Target, a malectin domain-containing protein from Planctomycetaceae: MTARDHGWVASSGVTGLQTLTIRLDKTAKAPRSYTVRLHFCEPDDVKPGQRVFDVRLGGKSVLEEFDVMATTRTRPKAVVREFKKVTAATELTIDLVARTGTPLLNGVEIVAEDLNRE

Starting design, a 69-residue minibinder: NHIIIHIKKLEPNKGKKEVELKLKVEKEFNQPVTLKFKFGKKEVEVDVDDFKSDEEITNYLIKKFKEDQ

The predicted pose of the binder on its target:
């Protein structure tokens, strides 16, 4: 197996985002509760099954074998997944684990929850 | 208390011979924010509040990704 050097860049390697860590308060002394929205929108002309990945949020698996094109059947079409009562102190970590292709993440919204309400 | 991170493209070394990175960070609260990205074994960290614009943040990240290639 050899990597091609003439005009090829990492098309066969894993170069997608694996982890995004968002540090909100470097000095936080206690955890806070957040609502997190993850946005996905397929940017490439791929078919269902060609980009598949898992997502962990704060260390917990929240999406498994996630496939935007299998969900939307068209592009570009946004998919949003919302998670409430996500606990974080100084930082929040999003892990993206590729199964096929590279992971995808187009947006992160983080909103502090005001009362830890249901 | 609202942070929005828009990631249009974040695929260094994609098969098109270029680094494509586009990032926009919106904050409604004046808290410092640090982002740390991991691609393979490469980790890049940026303090969002050290920069005056999203373009400067994007250029910084592109520079950091290129330094290890």

The site has two neighboring stretches of backbone available for strand pairing. The binder's first strand runs along target N106 to A112, and its third strand along target Q18 to R23. Binder I5 and L35 rest on target I22, while binder L10, F37 and F39 gather around target L17. All structures and binding outcomes here come from computation, not measurement.

## Mutant 1: P12Y

P12Y is predicted to be helpful. The proline in the binder's first strand has no lasting contact with the target, whereas Y12 forms a backbone hydrogen bond with target T15. Binder N13 also settles against target V14, and binder F39 against T15. Proline lacks an amide hydrogen, so replacing it plausibly lets the strand pair further. This mutant becomes the incumbent.

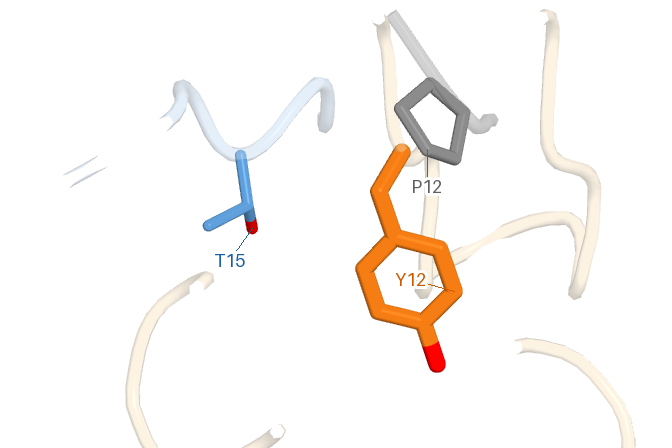
P12Y beside target T15, with the old side chain in gray, the new one in orange and target residues in blue. Each close-up shows one of several predicted models, with close polar atoms joined by dashes; some don't hold up in repeat predictions, and the text doesn't count them.

## Mutant 2: F37V

With F37V, the design is much less likely to bind, by the model. The phenylalanine lies against target L17 and L20, but valine only grazes them and T19, and binder F39 loses T15. Valine suits a strand, yet seems too short to cover this hydrophobic patch.

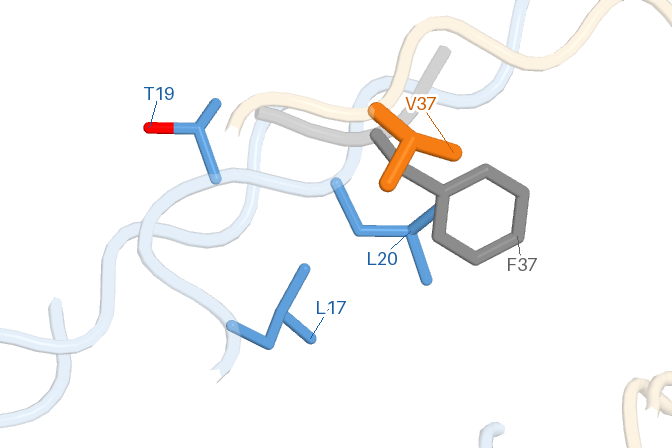
F37V with target L17, T19 and L20.

## Mutant 3: E45P

The model predicts E45P to be very harmful. Binder E45, salt-bridged to target R23 in the starting design, only brushes it in the incumbent. Proline loses even that, and binder N13 leaves target V14. So little lost contact hardly explains the drop; proline may disrupt the binder's own fourth strand.

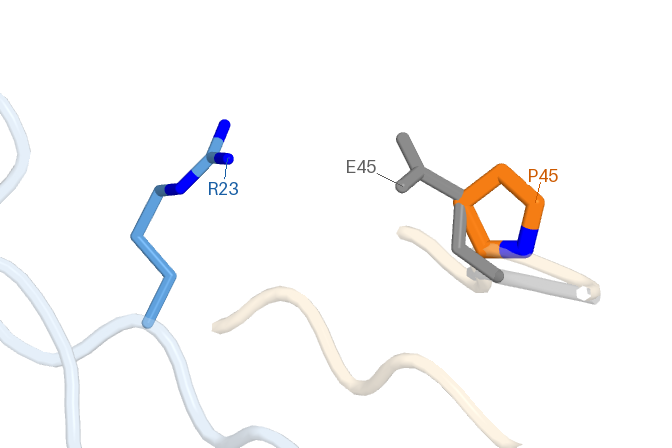
E45P with target R23.

## Mutant 4: N1Q/I3L/F29P

N1Q/I3L/F29P is predicted to be harmless, with no clear benefit. Q1 keeps the backbone bond to target A112, packs against it and adds a hydrogen bond to target R32. L3 keeps the backbone bond to target I110 and shifts its packing from L24 to I110, while P29 gives up the phenylalanine's contact with L24. Gains and losses may cancel, and the incumbent stays.

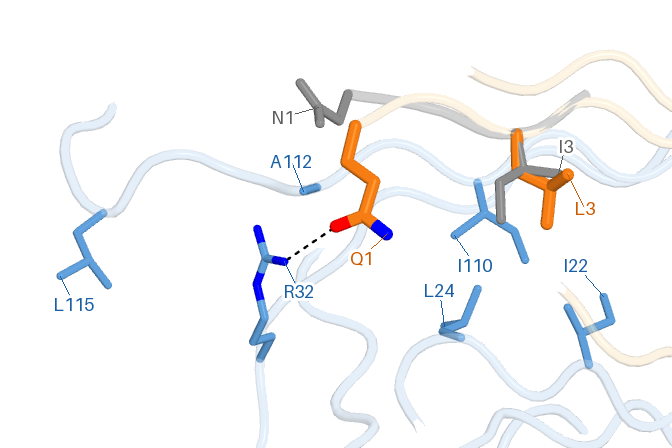
I3L and N1Q among target I22, L24, R32, I110, A112 and L115.

## Mutant 5: L10S/P32D/F39Y

L10S/P32D/F39Y makes binding far less likely in the model, which cannot place the binder reliably. In the incumbent, L10 and F39 both cover target L17, and P32 skims target R23 and L24. More polar side chains around L17 could be responsible, but the mutations cannot be separated.

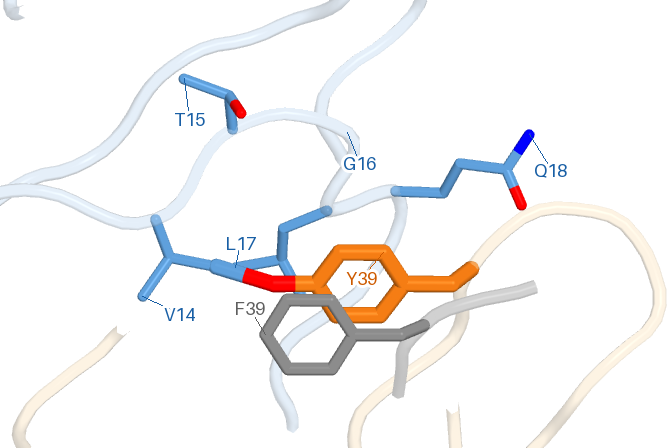
F39Y with target V14, T15, G16, L17 and Q18.

## Mutant 6: L35H

L35H is predicted to do severe harm, and no dependable complex emerges. The leucine sits in the binder's third strand against target I22. A polar imidazole is probably a poor partner for that aliphatic side chain.

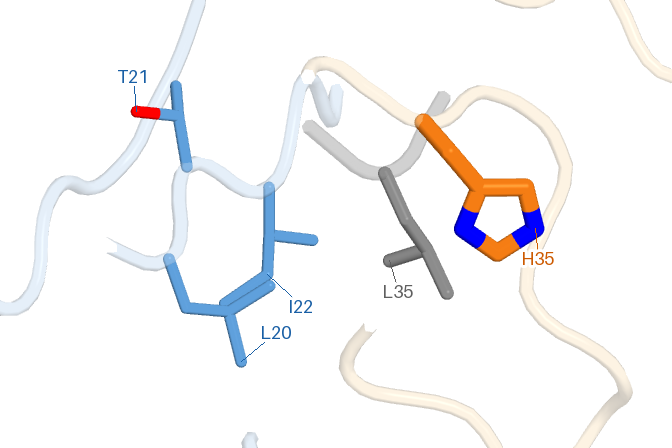
L35H, overlaid on the incumbent's pose, with target L20, T21 and I22.

## Mutant 7: F37T

By the model, F37T is far less likely to bind. Its placement is uncertain, so new contacts cannot be read. Threonine is as short as valine and adds a hydroxyl, which suggests again that target L17 and L20 need a large nonpolar partner.

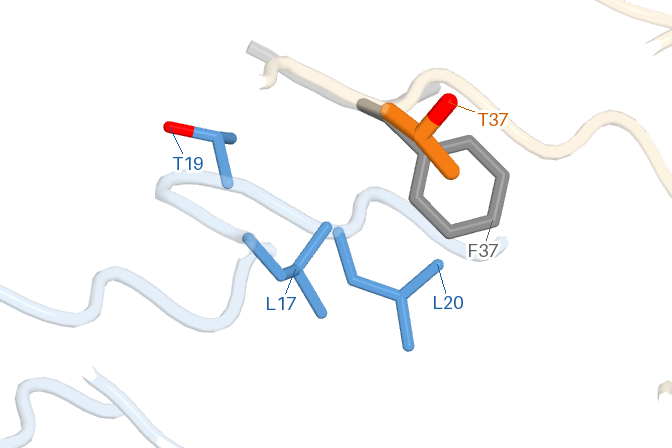
F37T with target L17, T19 and L20.

## Mutant 8: F39K

The prediction for F39K is strongly harmful, with no trustworthy binding arrangement. F39 rests on target T15, G16 and L17. Lysine brings a charge to this uncharged surface, which may be costly to shield from water.

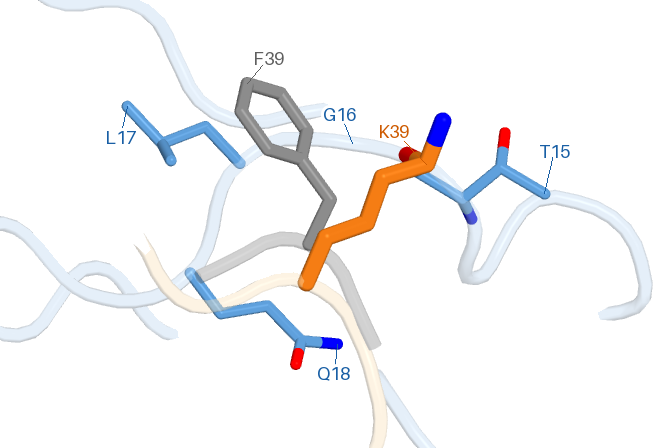
F39K with target T15, G16, L17 and Q18.

## Mutant 9: I5F

I5F leaves the predicted chance of binding about unchanged. Phenylalanine keeps the isoleucine's packing on target I22 and backbone bond to V108, and adds packing on V108. Elsewhere, binder K9 and E11 gain salt bridges to target D44 and R51, respectively. The position apparently has room for a ring, but the extra contacts bring no advantage and the mutation is not kept.

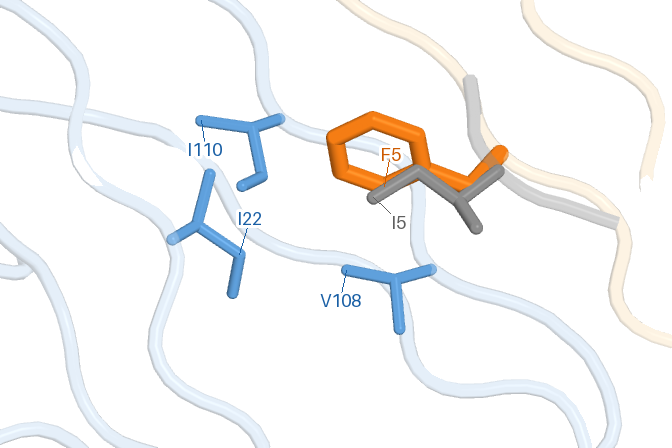
I5F with target I22, V108 and I110.

## Mutant 10: I5R/F29Y/F37R

Together, I5R/F29Y/F37R are predicted to be very harmful, leaving the binder without a settled position. All the original residues meet target hydrophobes: I5 at I22, F29 at L24, and F37 at L17 and L20. Arginines on such surfaces are the likely problem, though neither is tested alone.

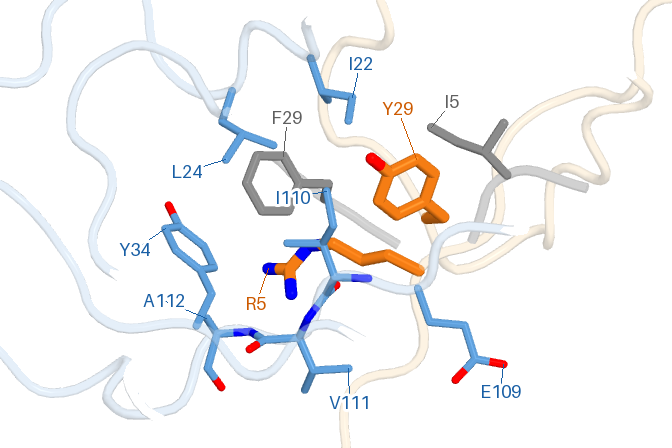
I5R and F29Y, overlaid on the incumbent's pose, with target I22, L24, Y34 and E109 to A112.

## Mutant 11: I5R/L10F/E45D

I5R/L10F/E45D is also much less likely to bind, by the model, and yields no reliable complex. It puts a charge by target I22, enlarges the side chain on target L17 and shortens the acid near target R23. I5R is shared with the previous mutant, making it a suspect without proving it the cause.

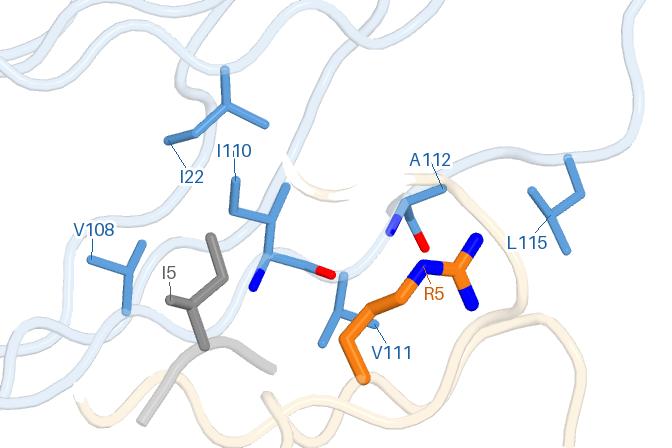
I5R, overlaid on the incumbent's pose, with target I22, V108, I110, V111, A112 and L115.

## Mutant 12: N13P/L35N

For N13P/L35N, the model predicts serious harm and cannot settle on a docking position. N13 lies against target V14, and L35 against target I22. A polar residue at binder position 35 echoes L35H, while proline could also disturb the strand pairing next door at Y12.

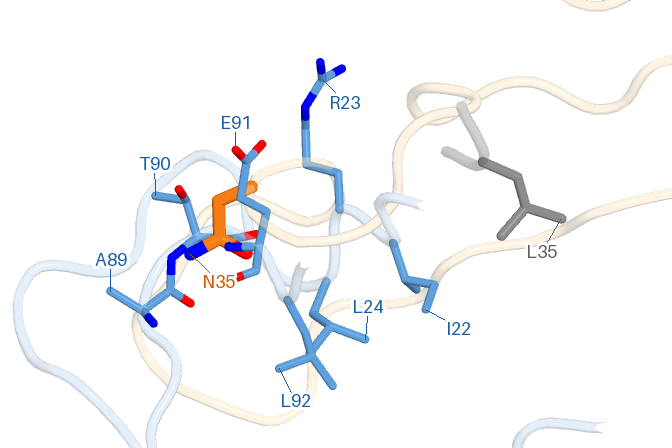
L35N, overlaid on the incumbent's pose, with target I22 to L24 and A89 to L92.

## Mutant 13: I3Y/F37L/E45D

Binding becomes much less likely with I3Y/F37L/E45D, according to the model. Y3 keeps the isoleucine's contacts, adds packing on target I110 and hydrogen-bonds to the backbone of target L24. L37 still reaches target L17 and L20, while D45 loses touch with R23. The binder shifts, however, and its Y12 and N13 let go of target T15 and V14. Local gains may come at the expense of the strand's far end.

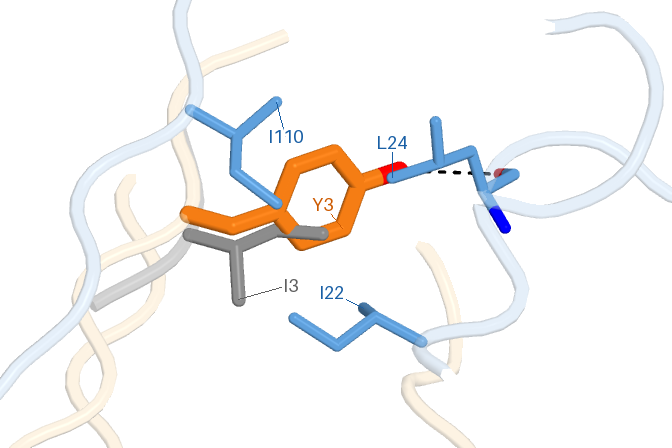
I3Y with target I22, L24 and I110.

## Mutant 14: K9E/N13D/V33P

K9E/N13D/V33P is predicted to be highly harmful, with no convincing complex. In the incumbent, K9 has no persistent target contact, N13 meets target V14, and V33 skims target I22 and R23. Added negative charge near target D44, or a proline just before the binder's third strand, might be responsible; the contacts do not decide.

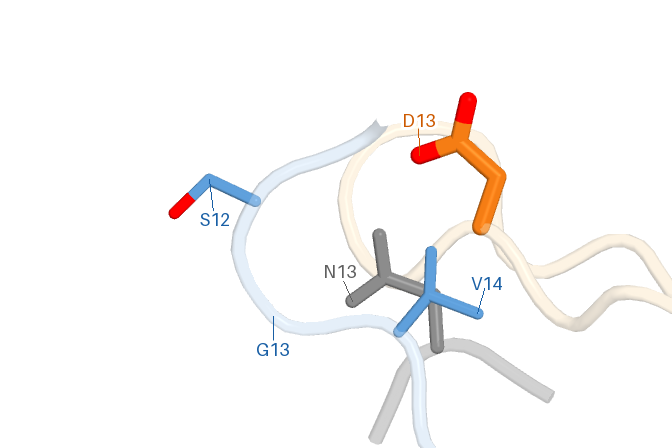
N13D, overlaid on the incumbent's pose, with target S12, G13 and V14.

## Mutant 15: L10Y/K38Y

The model rates L10Y/K38Y far less likely to bind and leaves its placement unresolved. L10 packs against target L17, while K38 lies on target T19 and pairs with the backbone of Q18 and T19. Bulky rings may crowd this end of the site, but either mutation could account for the result.

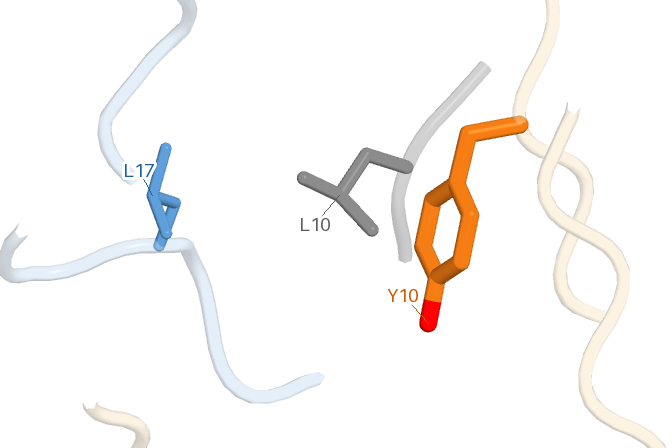
L10Y, overlaid on the incumbent's pose, with target L17.

## Mutant 16: N1Q/Q31M/F37L

N1Q/Q31M/F37L is predicted to be harmful. Q1 lacks the asparagine's backbone bond to target A112 here, and M31, like the glutamine, only brushes target L24. L37 retains contact with target L17 and L20. Leucine may fill that patch less well than phenylalanine, though the loosened terminus could also contribute.

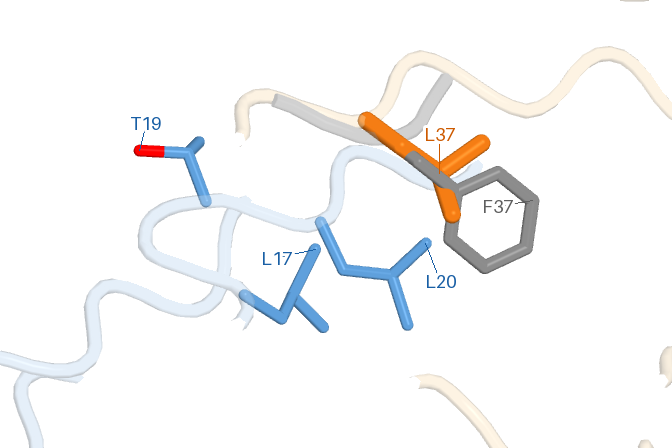
F37L with target L17, T19 and L20.

## Mutant 17: I5F/Y12H

With I5F/Y12H, binding is less likely, by the model. F5 maintains the contacts with target I22 and V108, but H12 loses the backbone bond to target T15. Binder L10 and N13 also come away from target L17 and V14. Since I5F alone is neutral, Y12H is the probable cause, suggesting that an amide hydrogen is not enough and the side chain matters too.

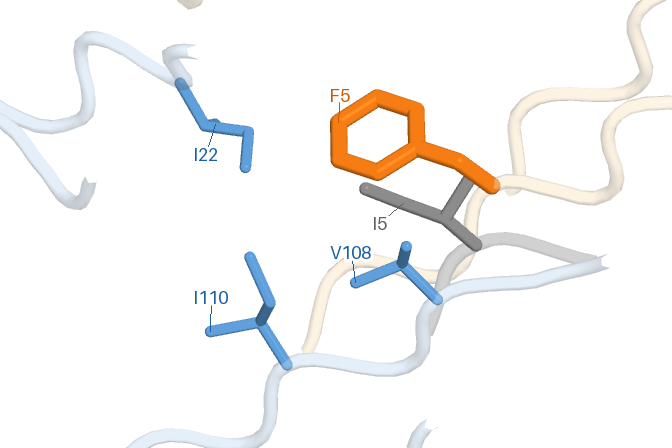
I5F with target I22, V108 and I110.

## Mutant 18: I3L/F39A

I3L/F39A is more likely to bind, by the model, and becomes the incumbent. L3 again trades packing on target L24 for I110 while keeping its backbone bond. A39 only grazes target T15 to Q18, where phenylalanine packed against T15 to L17. The contacts do not explain the gain, and neither mutation is isolated. The ring does appear dispensable, so the predicted harm of F39K more plausibly comes from lysine itself.

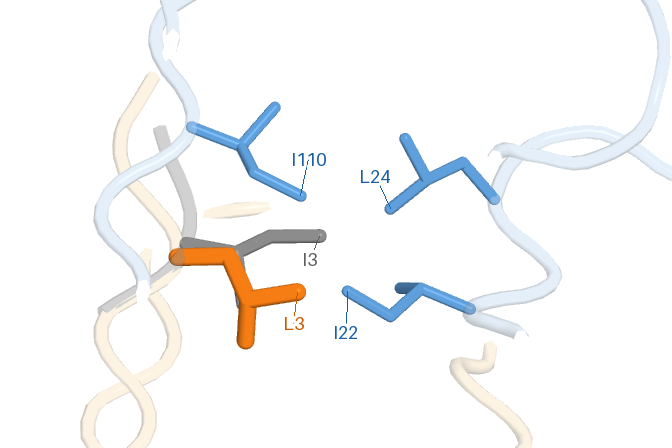
I3L with target I22, L24 and I110.

## Mutant 19: N1Q/H6R/K14P

The model predicts N1Q/H6R/K14P to be helpful, and all three mutations are carried forward. N1 only skims the target in the incumbent, whereas Q1 makes the backbone bond to target A112. R6 remains in glancing contact with target N106 and G107, as does P14 with target G13. Restored terminal pairing may contribute, but N1Q also appears in neutral and harmful combinations and cannot take the credit alone.

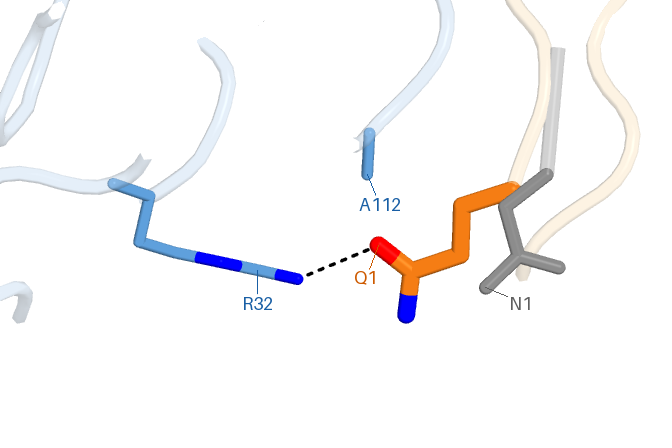
N1Q with target R32 and A112.

## The final design

The best design overall carries N1Q/I3L/H6R/P12Y/K14P/F39A: QHLIIRIKKLEYNPGKKEVELKLKVEKEFNQPVTLKFKAGKKEVEVDVDDFKSDEEITNYLIKKFKEDQ

By the model, it is far more likely to bind than the starting design, and its interface is predicted with confidence.

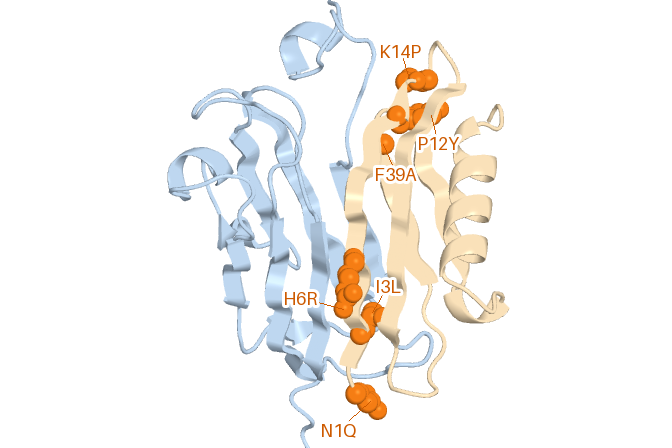
The final complex, with the target in pale blue, the binder in pale orange and side chains that differ from the start as orange spheres.

## What the target wants

The predictions favor backbone pairing along both edges of the site. Binder Q1, L3, I5 and I7 pair with target A112, I110, V108 and N106, respectively, and Y12 extends the pairing to T15. Binder T34, K36 and K38 pair with target R23, T21 and Q18/T19.

They also favor nonpolar side chains over the target's hydrophobic residues. Binder F37 suits target L17 and L20, and no replacement tried matches it. Leucine suits binder position 35 against target I22, where position 5 can also offer isoleucine or phenylalanine. Binder L10 on target L17 is worth keeping, although it is only ever changed in combination. Tyrosine is preferred at binder position 12, and leucine at 3 works together with a small alanine at 39.

The predictions disfavor short side chains at binder position 37, polar ones at 35, lysine at 39, proline at 12 or 45 and, less certainly, arginine at 5. Extra contacts alone do not reliably improve predicted binding; the favored designs keep both strands paired and the target's L17, L20 and I22 covered.